# Nanobody mutations against a thioredoxin-like fold protein

The target is a thioredoxin-like fold domain-containing protein from Gammaproteobacteria.

Target sequence: MKKITVYGSGCAACHKLKKLVENLIKENNVTAEVQYSDNFAEMAKLGILSVPAIAIDGQVKSSGSIPKRDEILKWLI

Starting nanobody, numbered sequentially along the chain: QVQLVESGGGLVQAGGSLRLSCTASGYTVSRMAMAWYRQAPGKERELVAAIMVNGNTSYADSVKGRFTISRDNTKNTVSLQMDSLKPEDTAVYYCNAVARIPGRPGAEEFWGQGTQVTVSS

In silico complex, binder last:
Amino acid sequence: MKKITVYGSGCAACHKLKKLVENLIKENNVTAEVQYSDNFAEMAKLGILSVPAIAIDGQVKSSGSIPKRDEILKWLI
Amino acid sequence: QVQLVESGGGLVQAGGSLRLSCTASGYTVSRMAMAWYRQAPGKERELVAAIMVNGNTSYADSVKGRFTISRDNTKNTVSLQMDSLKPEDTAVYYCNAVARIPGRPGAEEFWGQGTQVTVSS
């Protein structure tokens, strides 16, 4: 089971990324848990300097933009 | 080496305003994720406000609508405008920065020495 964290600040782009990830999980029957975090201290420990960002199983995959659907899907499967 | 120096703290009446400034040296604030933390006596340090490299801001629920974080790249400062102050805002306020400095491994964290804010009723 993958653990996915979307990091954000409550901005529209941050919520958009969270929803996109949730939709891809549902559409592709991926076994995953999705969390949303606005914890700056947590982001600092991971070296995340820009939001939105996404981490999968503790590994940061993107920060500062919403990745394309195809890229997110590759990280999920 | 990156150094952070806070200023603007002091004593203020409840309902009043203060503006804190954090001046950075050794690196540009435009490439740092920066935050204000505060610590009241007997309490744990808590995040107050943050501004990310790409300009996104976030706030603790207790300060939303009253505090505004902003960045001035020309002065190399990050500021915290604090309005409608309450006695529970009394704390030492700390400036924090996180940066990836070229030629060094990983992200690094820097802290200022803190500035006292006291809000009297």

All structures and binding effects here are computed, and only experiments could confirm them.

## The binder's loops around target Phe40 and Leu49

The binder's Ala33 rests against target Phe40 and Leu49, Val53 touches Leu49 and shares a backbone hydrogen bond with it, and Thr57 grazes target Ser9. What do A33E, V53A and T57P do together?

The candidate is predicted to bind far more weakly and has no reliable placement on the target. A charge beside hydrophobic side chains is a plausible cause, but the mutations cannot be separated.

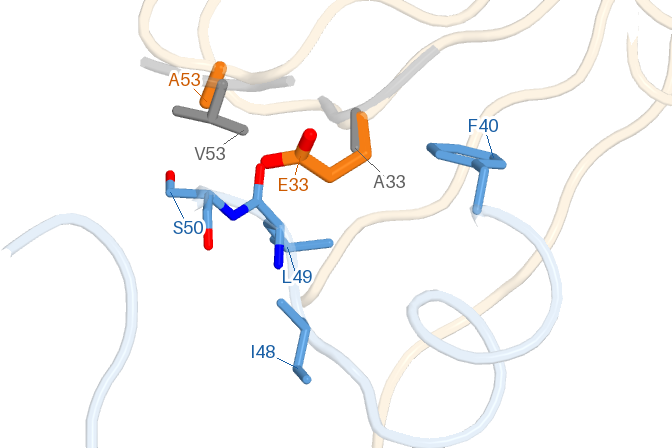
A33E and V53A overlaid on the earlier pose near Phe40 and Leu49, with old side chains gray, new ones orange and target residues blue. These views use one predicted model apiece and draw its polar contacts as dashes; the text counts only contacts that most of the models share.

Arg31 in CDR1 only brushes target Leu49. How does R31V fare?

Predicted affinity is essentially unchanged, and the starting design stays. Valine is just as marginal a contact, suggesting that this position contributes little.

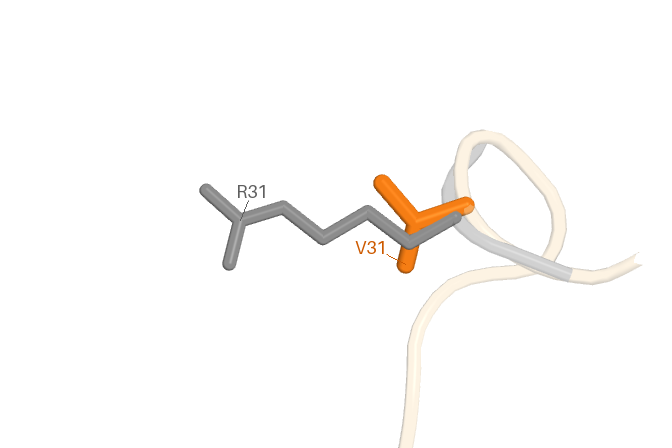
R31V, with no target residue close enough to draw.

Arg100 in CDR3 lies against target Gly47 and Leu49 and hydrogen-bonds to the Gly47 backbone. What follows from R100Q?

The prediction comes out about level, so arginine stays. Glutamine loses the bond and only skims Leu49, which implies that arginine's contacts are dispensable.

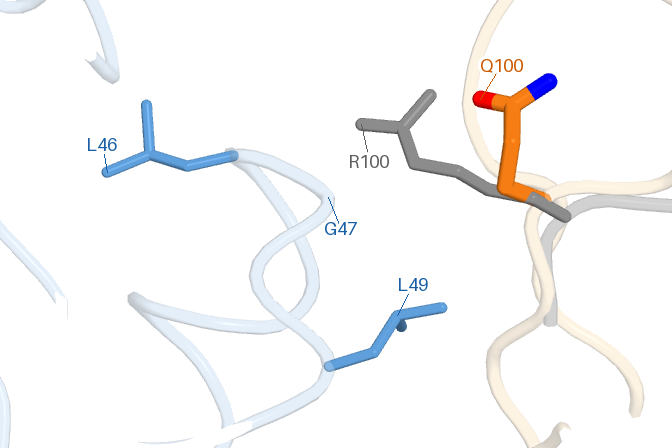
R100Q beside target Leu46, Gly47 and Leu49.

The binder's Ala50 touches target Phe40, Ser58 touches Ser9, and Glu109 grazes Ala44. How does a candidate with A50K, S58N and E109S compare?

It is an equally good predicted binder and is not adopted. Lys50 and Asn58 keep the old contacts and add hydrogen bonds to the backbones of target Asp38 and Ser9, respectively, while Ser109 has no steady partner. Exposed hydrogen bonds may gain little over bonds to water, or the effects may cancel.

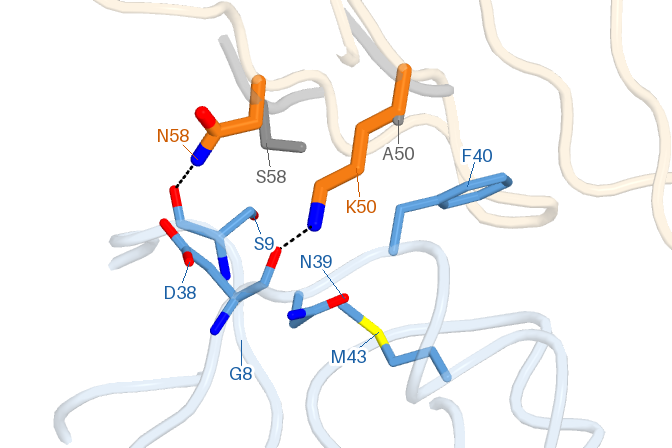
A50K and S58N near target Ser9, Asp38 and Phe40.

## CDR1 and the CDR3 edge

The methyl group of the binder's Ala35 meets the ring of target Phe40. What is the effect of A35S?

It is predicted to impair binding and is dropped. Ser35 has no steady contact, and Phe40 leaves binder Ala33, Tyr37 and Val98 while meeting Ser58. Ala107 gains contact with target Gly47. The hydroxyl probably suits the nonpolar pocket poorly, so the ring sits differently.

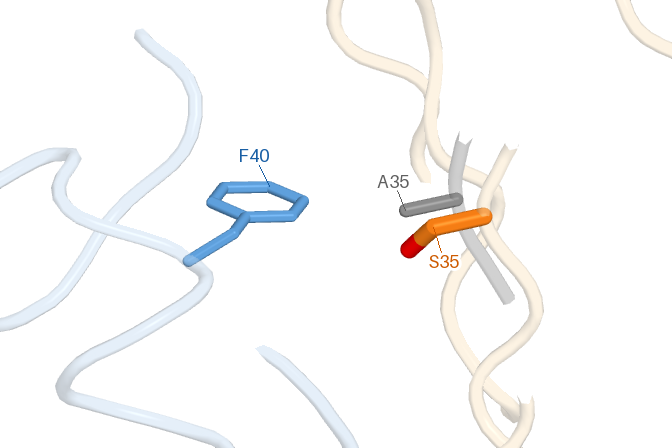
A35S beside target Phe40.

Ala107 in CDR3 just reaches target Gly47. What does A107V change?

Predicted binding hardly moves, and alanine stays. Valine sits more fully against Gly47, but binder Arg100 loses target Leu49, so one contact may simply replace another.

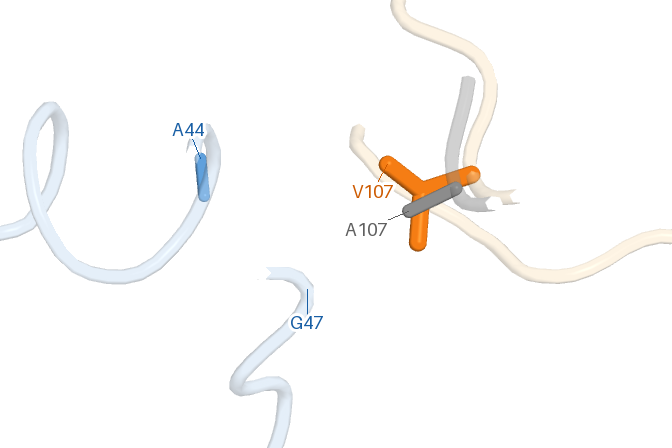
A107V near target Ala44 and Gly47.

The binder's Ala33 touches both Phe40 and Leu49 of the target. How does A33L perform?

This candidate is a poorer predicted binder and is set aside. Leu33 touches target Ala44 and Leu49, but Phe40 loses it along with binder Ala35, Tyr37 and Val98, and meets Ser58 instead. Leucine likely takes up room that the ring needs.

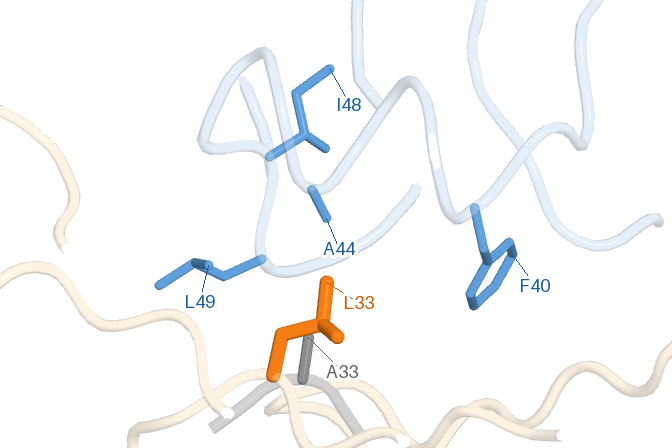
A33L among target Phe40, Ala44 and Leu49.

Glu109 in CDR3 lightly touches target Ala44. What happens with E109Q?

Predicted affinity is higher, and this becomes the best design so far. Gln109 grazes target Ala44 and Lys45, and binder Ala107 settles against Gly47. The loop may sit more comfortably, but such light contacts do not really explain the gain.

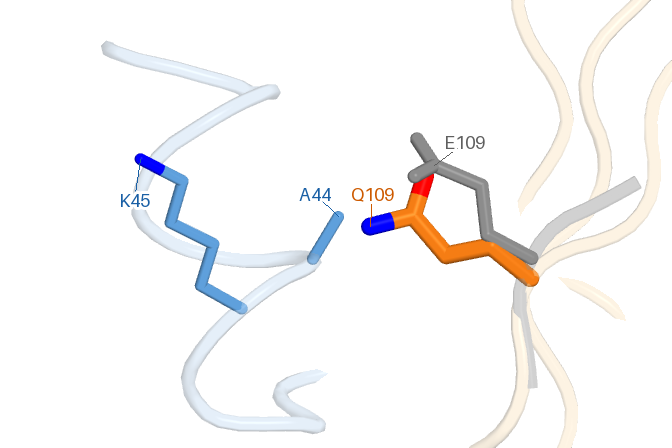
E109Q near target Ala44 and Lys45.

The binder's Asn54 touches target Ser50 and hydrogen-bonds to the Val51 backbone, Ala99 brushes Leu49, and Ala107 lies against Gly47. Where do N54G, A99S and A107R leave the design?

The candidate comes out far behind in the prediction, with no dependable pose, and is discarded. Glycine cannot make asparagine's side-chain bond and arginine may crowd the edge, but no single mutation can be blamed.

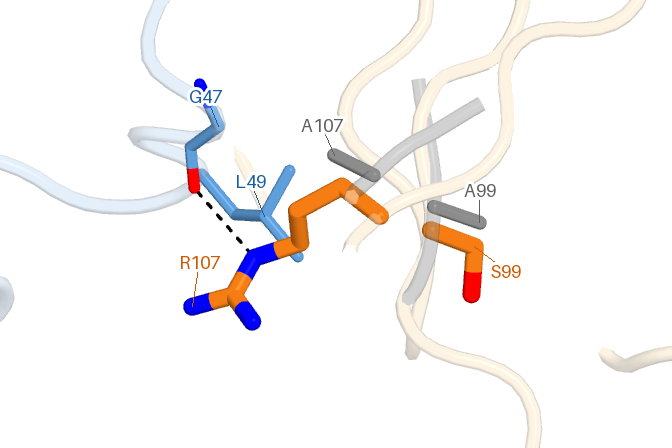
A107R and A99S near target Gly47 and Leu49.

## CDR2 and CDR3 along target Leu49

Met52 in CDR2 spans target Phe40, Leu49, Ser50 and Val51. What does M52G do?

Predicted affinity is much lower, and the binder's position becomes uncertain, so methionine stays. Removing this side chain probably leaves a cavity at the center of the interface and may also loosen the loop.

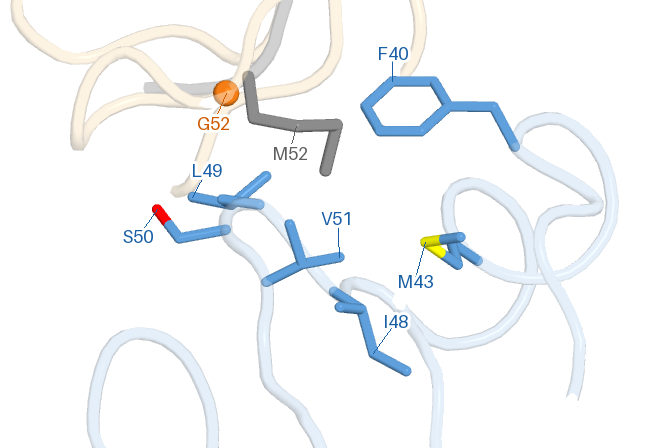
M52G facing target Phe40, Met43 and Leu49 through Val51.

The binder's Ala50 touches target Phe40, Val53 pairs with the Leu49 backbone, and Asn56 touches Val51 and now hydrogen-bonds to Ser9. What comes of A50E, V53P and N56R?

Together they are predicted to impair binding severely, leaving no trustworthy pose, and none is kept. Proline lacks a backbone NH and could disrupt the pairing with Leu49, though either new charge might also contribute.

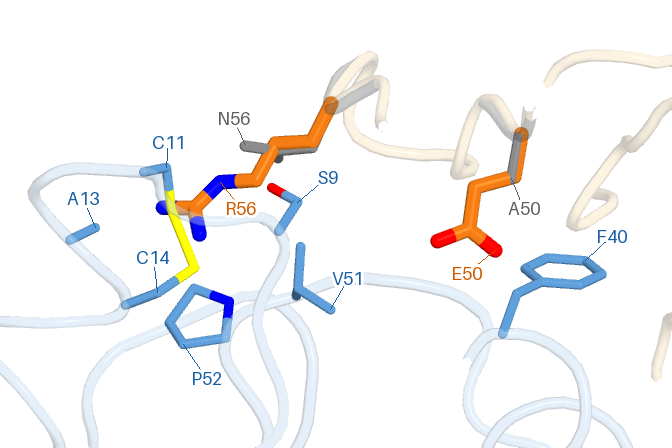
A50E and N56R overlaid on the earlier pose near target Ser9, Phe40 and Val51.

The binder's Arg100 still bonds to target Gly47 and touches Leu49. How does R100L compare?

There is no appreciable change in predicted affinity, and arginine remains. Leucine keeps the Leu49 contact, but both it and binder Ala107 lose Gly47, while binder Asn54 gains a backbone hydrogen bond with target Ser50. As with glutamine, the position seems tolerant.

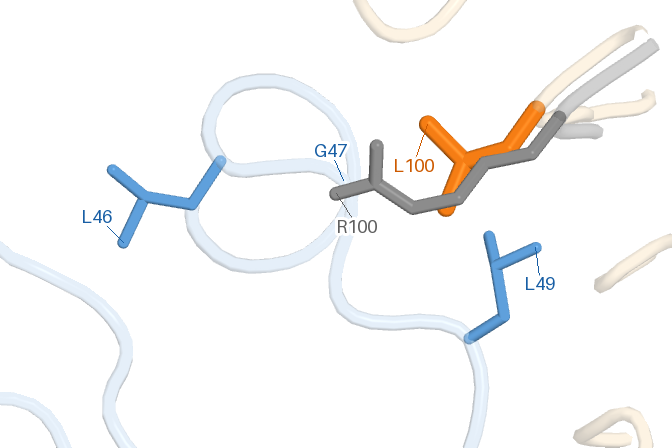
R100L beside target Leu46, Gly47 and Leu49.

Val98 in CDR3 nestles against target Phe40, Ala44 and Leu49. What is the result of V98I?

The candidate is predicted to bind more weakly, so valine stays. Isoleucine touches the same residues, and the contacts offer no explanation. Its extra carbon may strain an already snug fit.

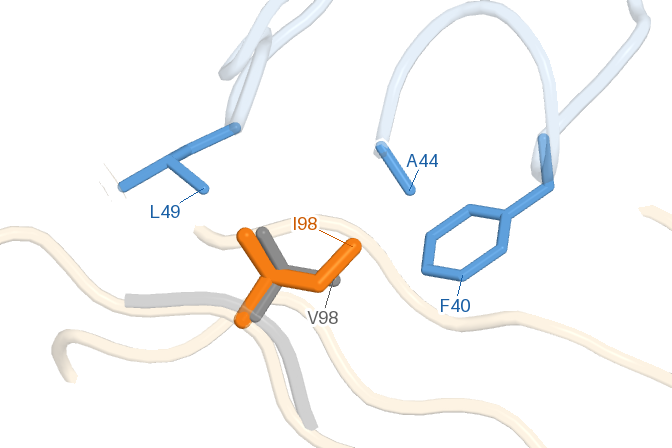
V98I among target Phe40, Ala44 and Leu49.

The binder's Ala99 makes only glancing contact with target Leu49. How does A99Y fare?

It comes out behind in the prediction and is not kept. Tyrosine gains no better contact, while binder Arg100 lies less closely against target Gly47 and Leu49, and Ala107 leaves Gly47. Since Arg100's contacts appear dispensable, a broader shift of CDR3 by the bulky ring is the likelier cause.

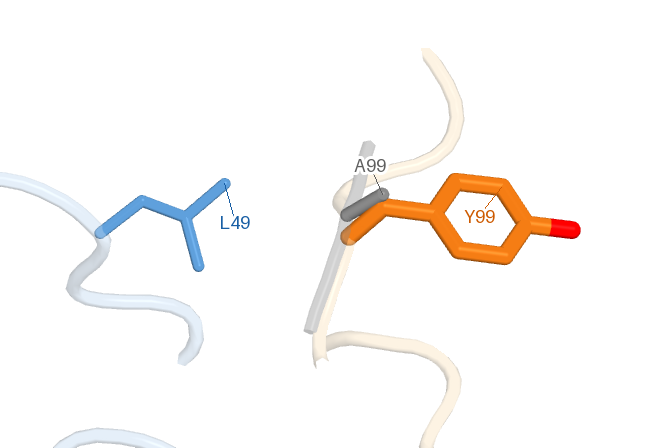
A99Y near target Leu49.

## CDR2 and the surface around target Phe40

The binder's Met52 covers target Phe40 and Leu49 through Val51, Val53 pairs with Leu49, and Arg100 bonds to Gly47. What do M52F, V53N and R100S do as a set?

Predicted affinity is lower, and the set is dropped. Phe52 adds target Met43, Asn53 keeps the pairing and bonds to Ser50, and Ser100 only skims Leu49. Binder Asn56 switches its hydrogen bond from target Ser9 to the Val51 backbone. Asparagine may suit the spot beside Leu49 poorly, or serine may be too small, but neither is tested alone.

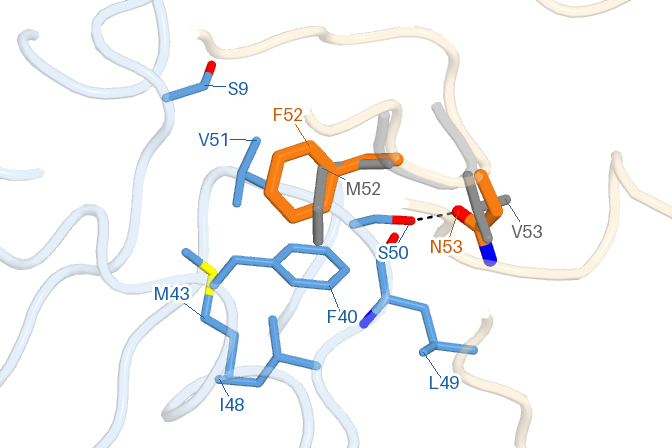
M52F and V53N near target Phe40, Met43, Leu49 and Ser50.

Asn56 in CDR2 hydrogen-bonds to target Ser9 and touches Val51. What is the effect of N56P?

The mutation is predicted to improve binding and joins E109Q in the best design so far. Proline gives up the hydrogen bond but stays against Val51. Its nonpolar ring probably suits valine, and its restricted backbone may hold the CDR2 turn in shape.

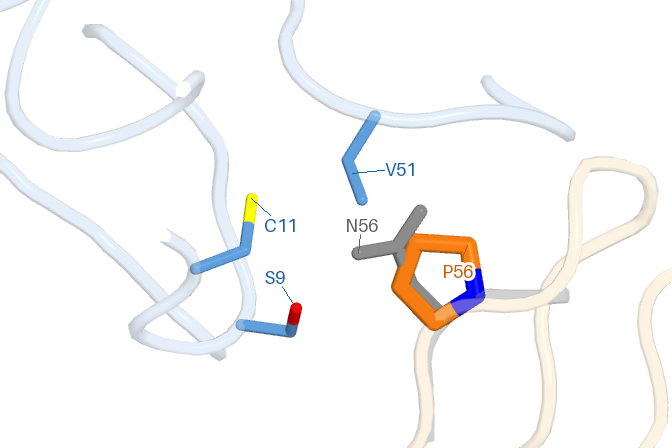
N56P near target Ser9, Cys11 and Val51.

The binder's Ala35 sits against target Phe40. What follows from A35K?

The candidate is a much poorer predicted binder, and alanine stays. Lys35 still touches Phe40, but the ring parts from binder Ala33 and Val98 and meets Ser58. The shift resembles that with serine, and lysine's length and charge probably add to the cost.

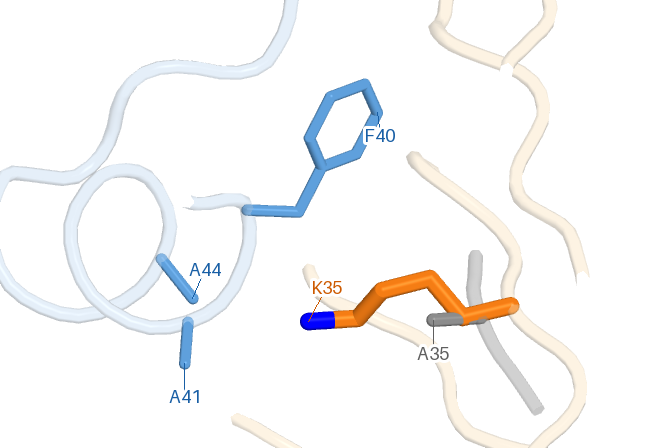
A35K near target Phe40, Ala41 and Ala44.

The binder's Ala33 and Val98 both touch target Phe40 and Leu49, Val98 also meets Ala44, and Met34 grazes Phe40. How do A33Y, M34Y and V98M perform?

This candidate is predicted to bind much more weakly and is discarded. Tyr33 keeps Leu49 and Met98 keeps Ala44 and Leu49, but all the mutated positions lose Phe40, as does binder Ala35. Binder Leu47, Met52 and Ser58 gain target Ala41, Met43 and Phe40, respectively. The combined bulk probably pushes the ring out of its pocket.

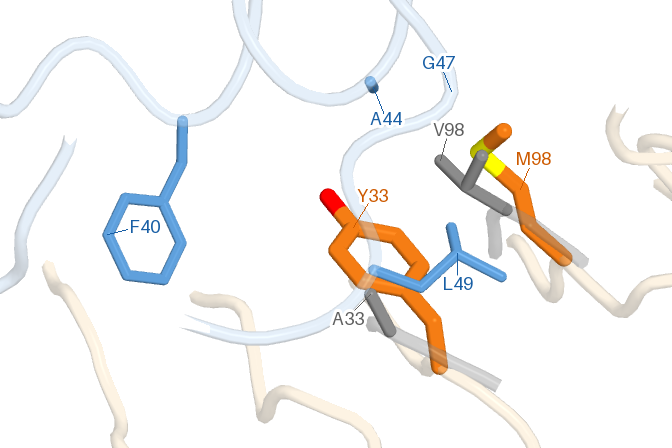
V98M and A33Y near target Phe40, Ala44 and Leu49.

The binder's Met52 lies across target Phe40 and Leu49 through Val51, Val53 pairs with Leu49, and Gln109 brushes Ala44 and Lys45. What happens with M52F, V53T and Q109E?

The candidate is predicted to bind more tightly and becomes the best design so far. Phe52 again adds target Met43, Thr53 keeps valine's contacts and adds a hydrogen bond to the Leu49 backbone, and Glu109 grazes only Ala44. Threonine, unlike asparagine, preserves valine's branched shape, which may matter. However, M52F has appeared in both a weaker and a tighter predicted binder, and no mutation here earns sole credit.

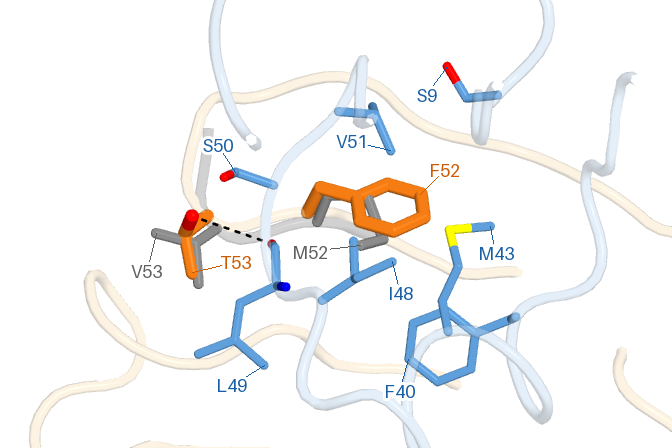
M52F and V53T near target Phe40, Met43, Leu49 and Ser50.

## The whole interface

That candidate is the best overall, with a confidently modelled interface and far higher predicted affinity than the start. It carries M52F, V53T and N56P, with position 109 back to glutamate.

Final sequence: QVQLVESGGGLVQAGGSLRLSCTASGYTVSRMAMAWYRQAPGKERELVAAIFTNGPTSYADSVKGRFTISRDNTKNTVSLQMDSLKPEDTAVYYCNAVARIPGRPGAEEFWGQGTQVTVSS

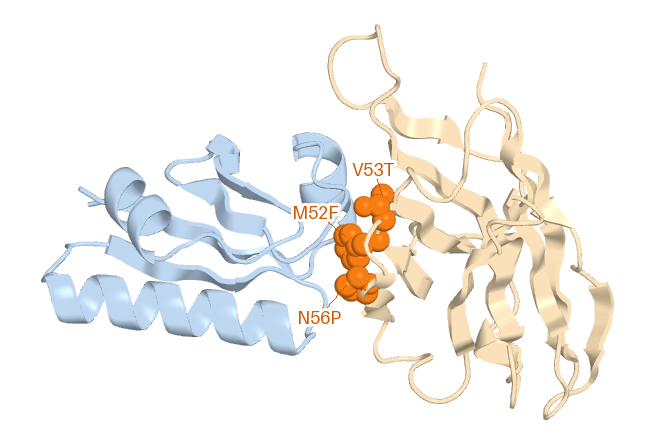
The final complex, with the target pale blue, the binder pale orange and side chains that differ from the start as orange spheres.

The predictions favor a close, nonpolar fit around target Phe40, in a helix, and Leu49, in a loop. Binder Ala33, Ala35 and Val98, joined by Leu47 and Ala50, form the pocket for Phe40. Positions 33, 35 and 98 appear to need their small hydrophobic side chains. Extra bulk there, or polarity at 35, lowers predicted affinity.

In CDR2, the predictions favor a large hydrophobic residue at 52, methionine or phenylalanine, and a branched valine or threonine at 53 that pairs with the target's Leu49 backbone. Proline at 56 is preferred against target Val51. Asn54, which bonds to the backbones of target Val51 and Gly64 in the final model, seems worth keeping, though it is never changed alone.

Binder positions 31, 100 and 107 tolerate the single mutations tried, and the preference at 109 remains unsettled. The predictions argue against glycine at 52, a bulky ring at 99, and adding contacts at the cost of crowding target Phe40.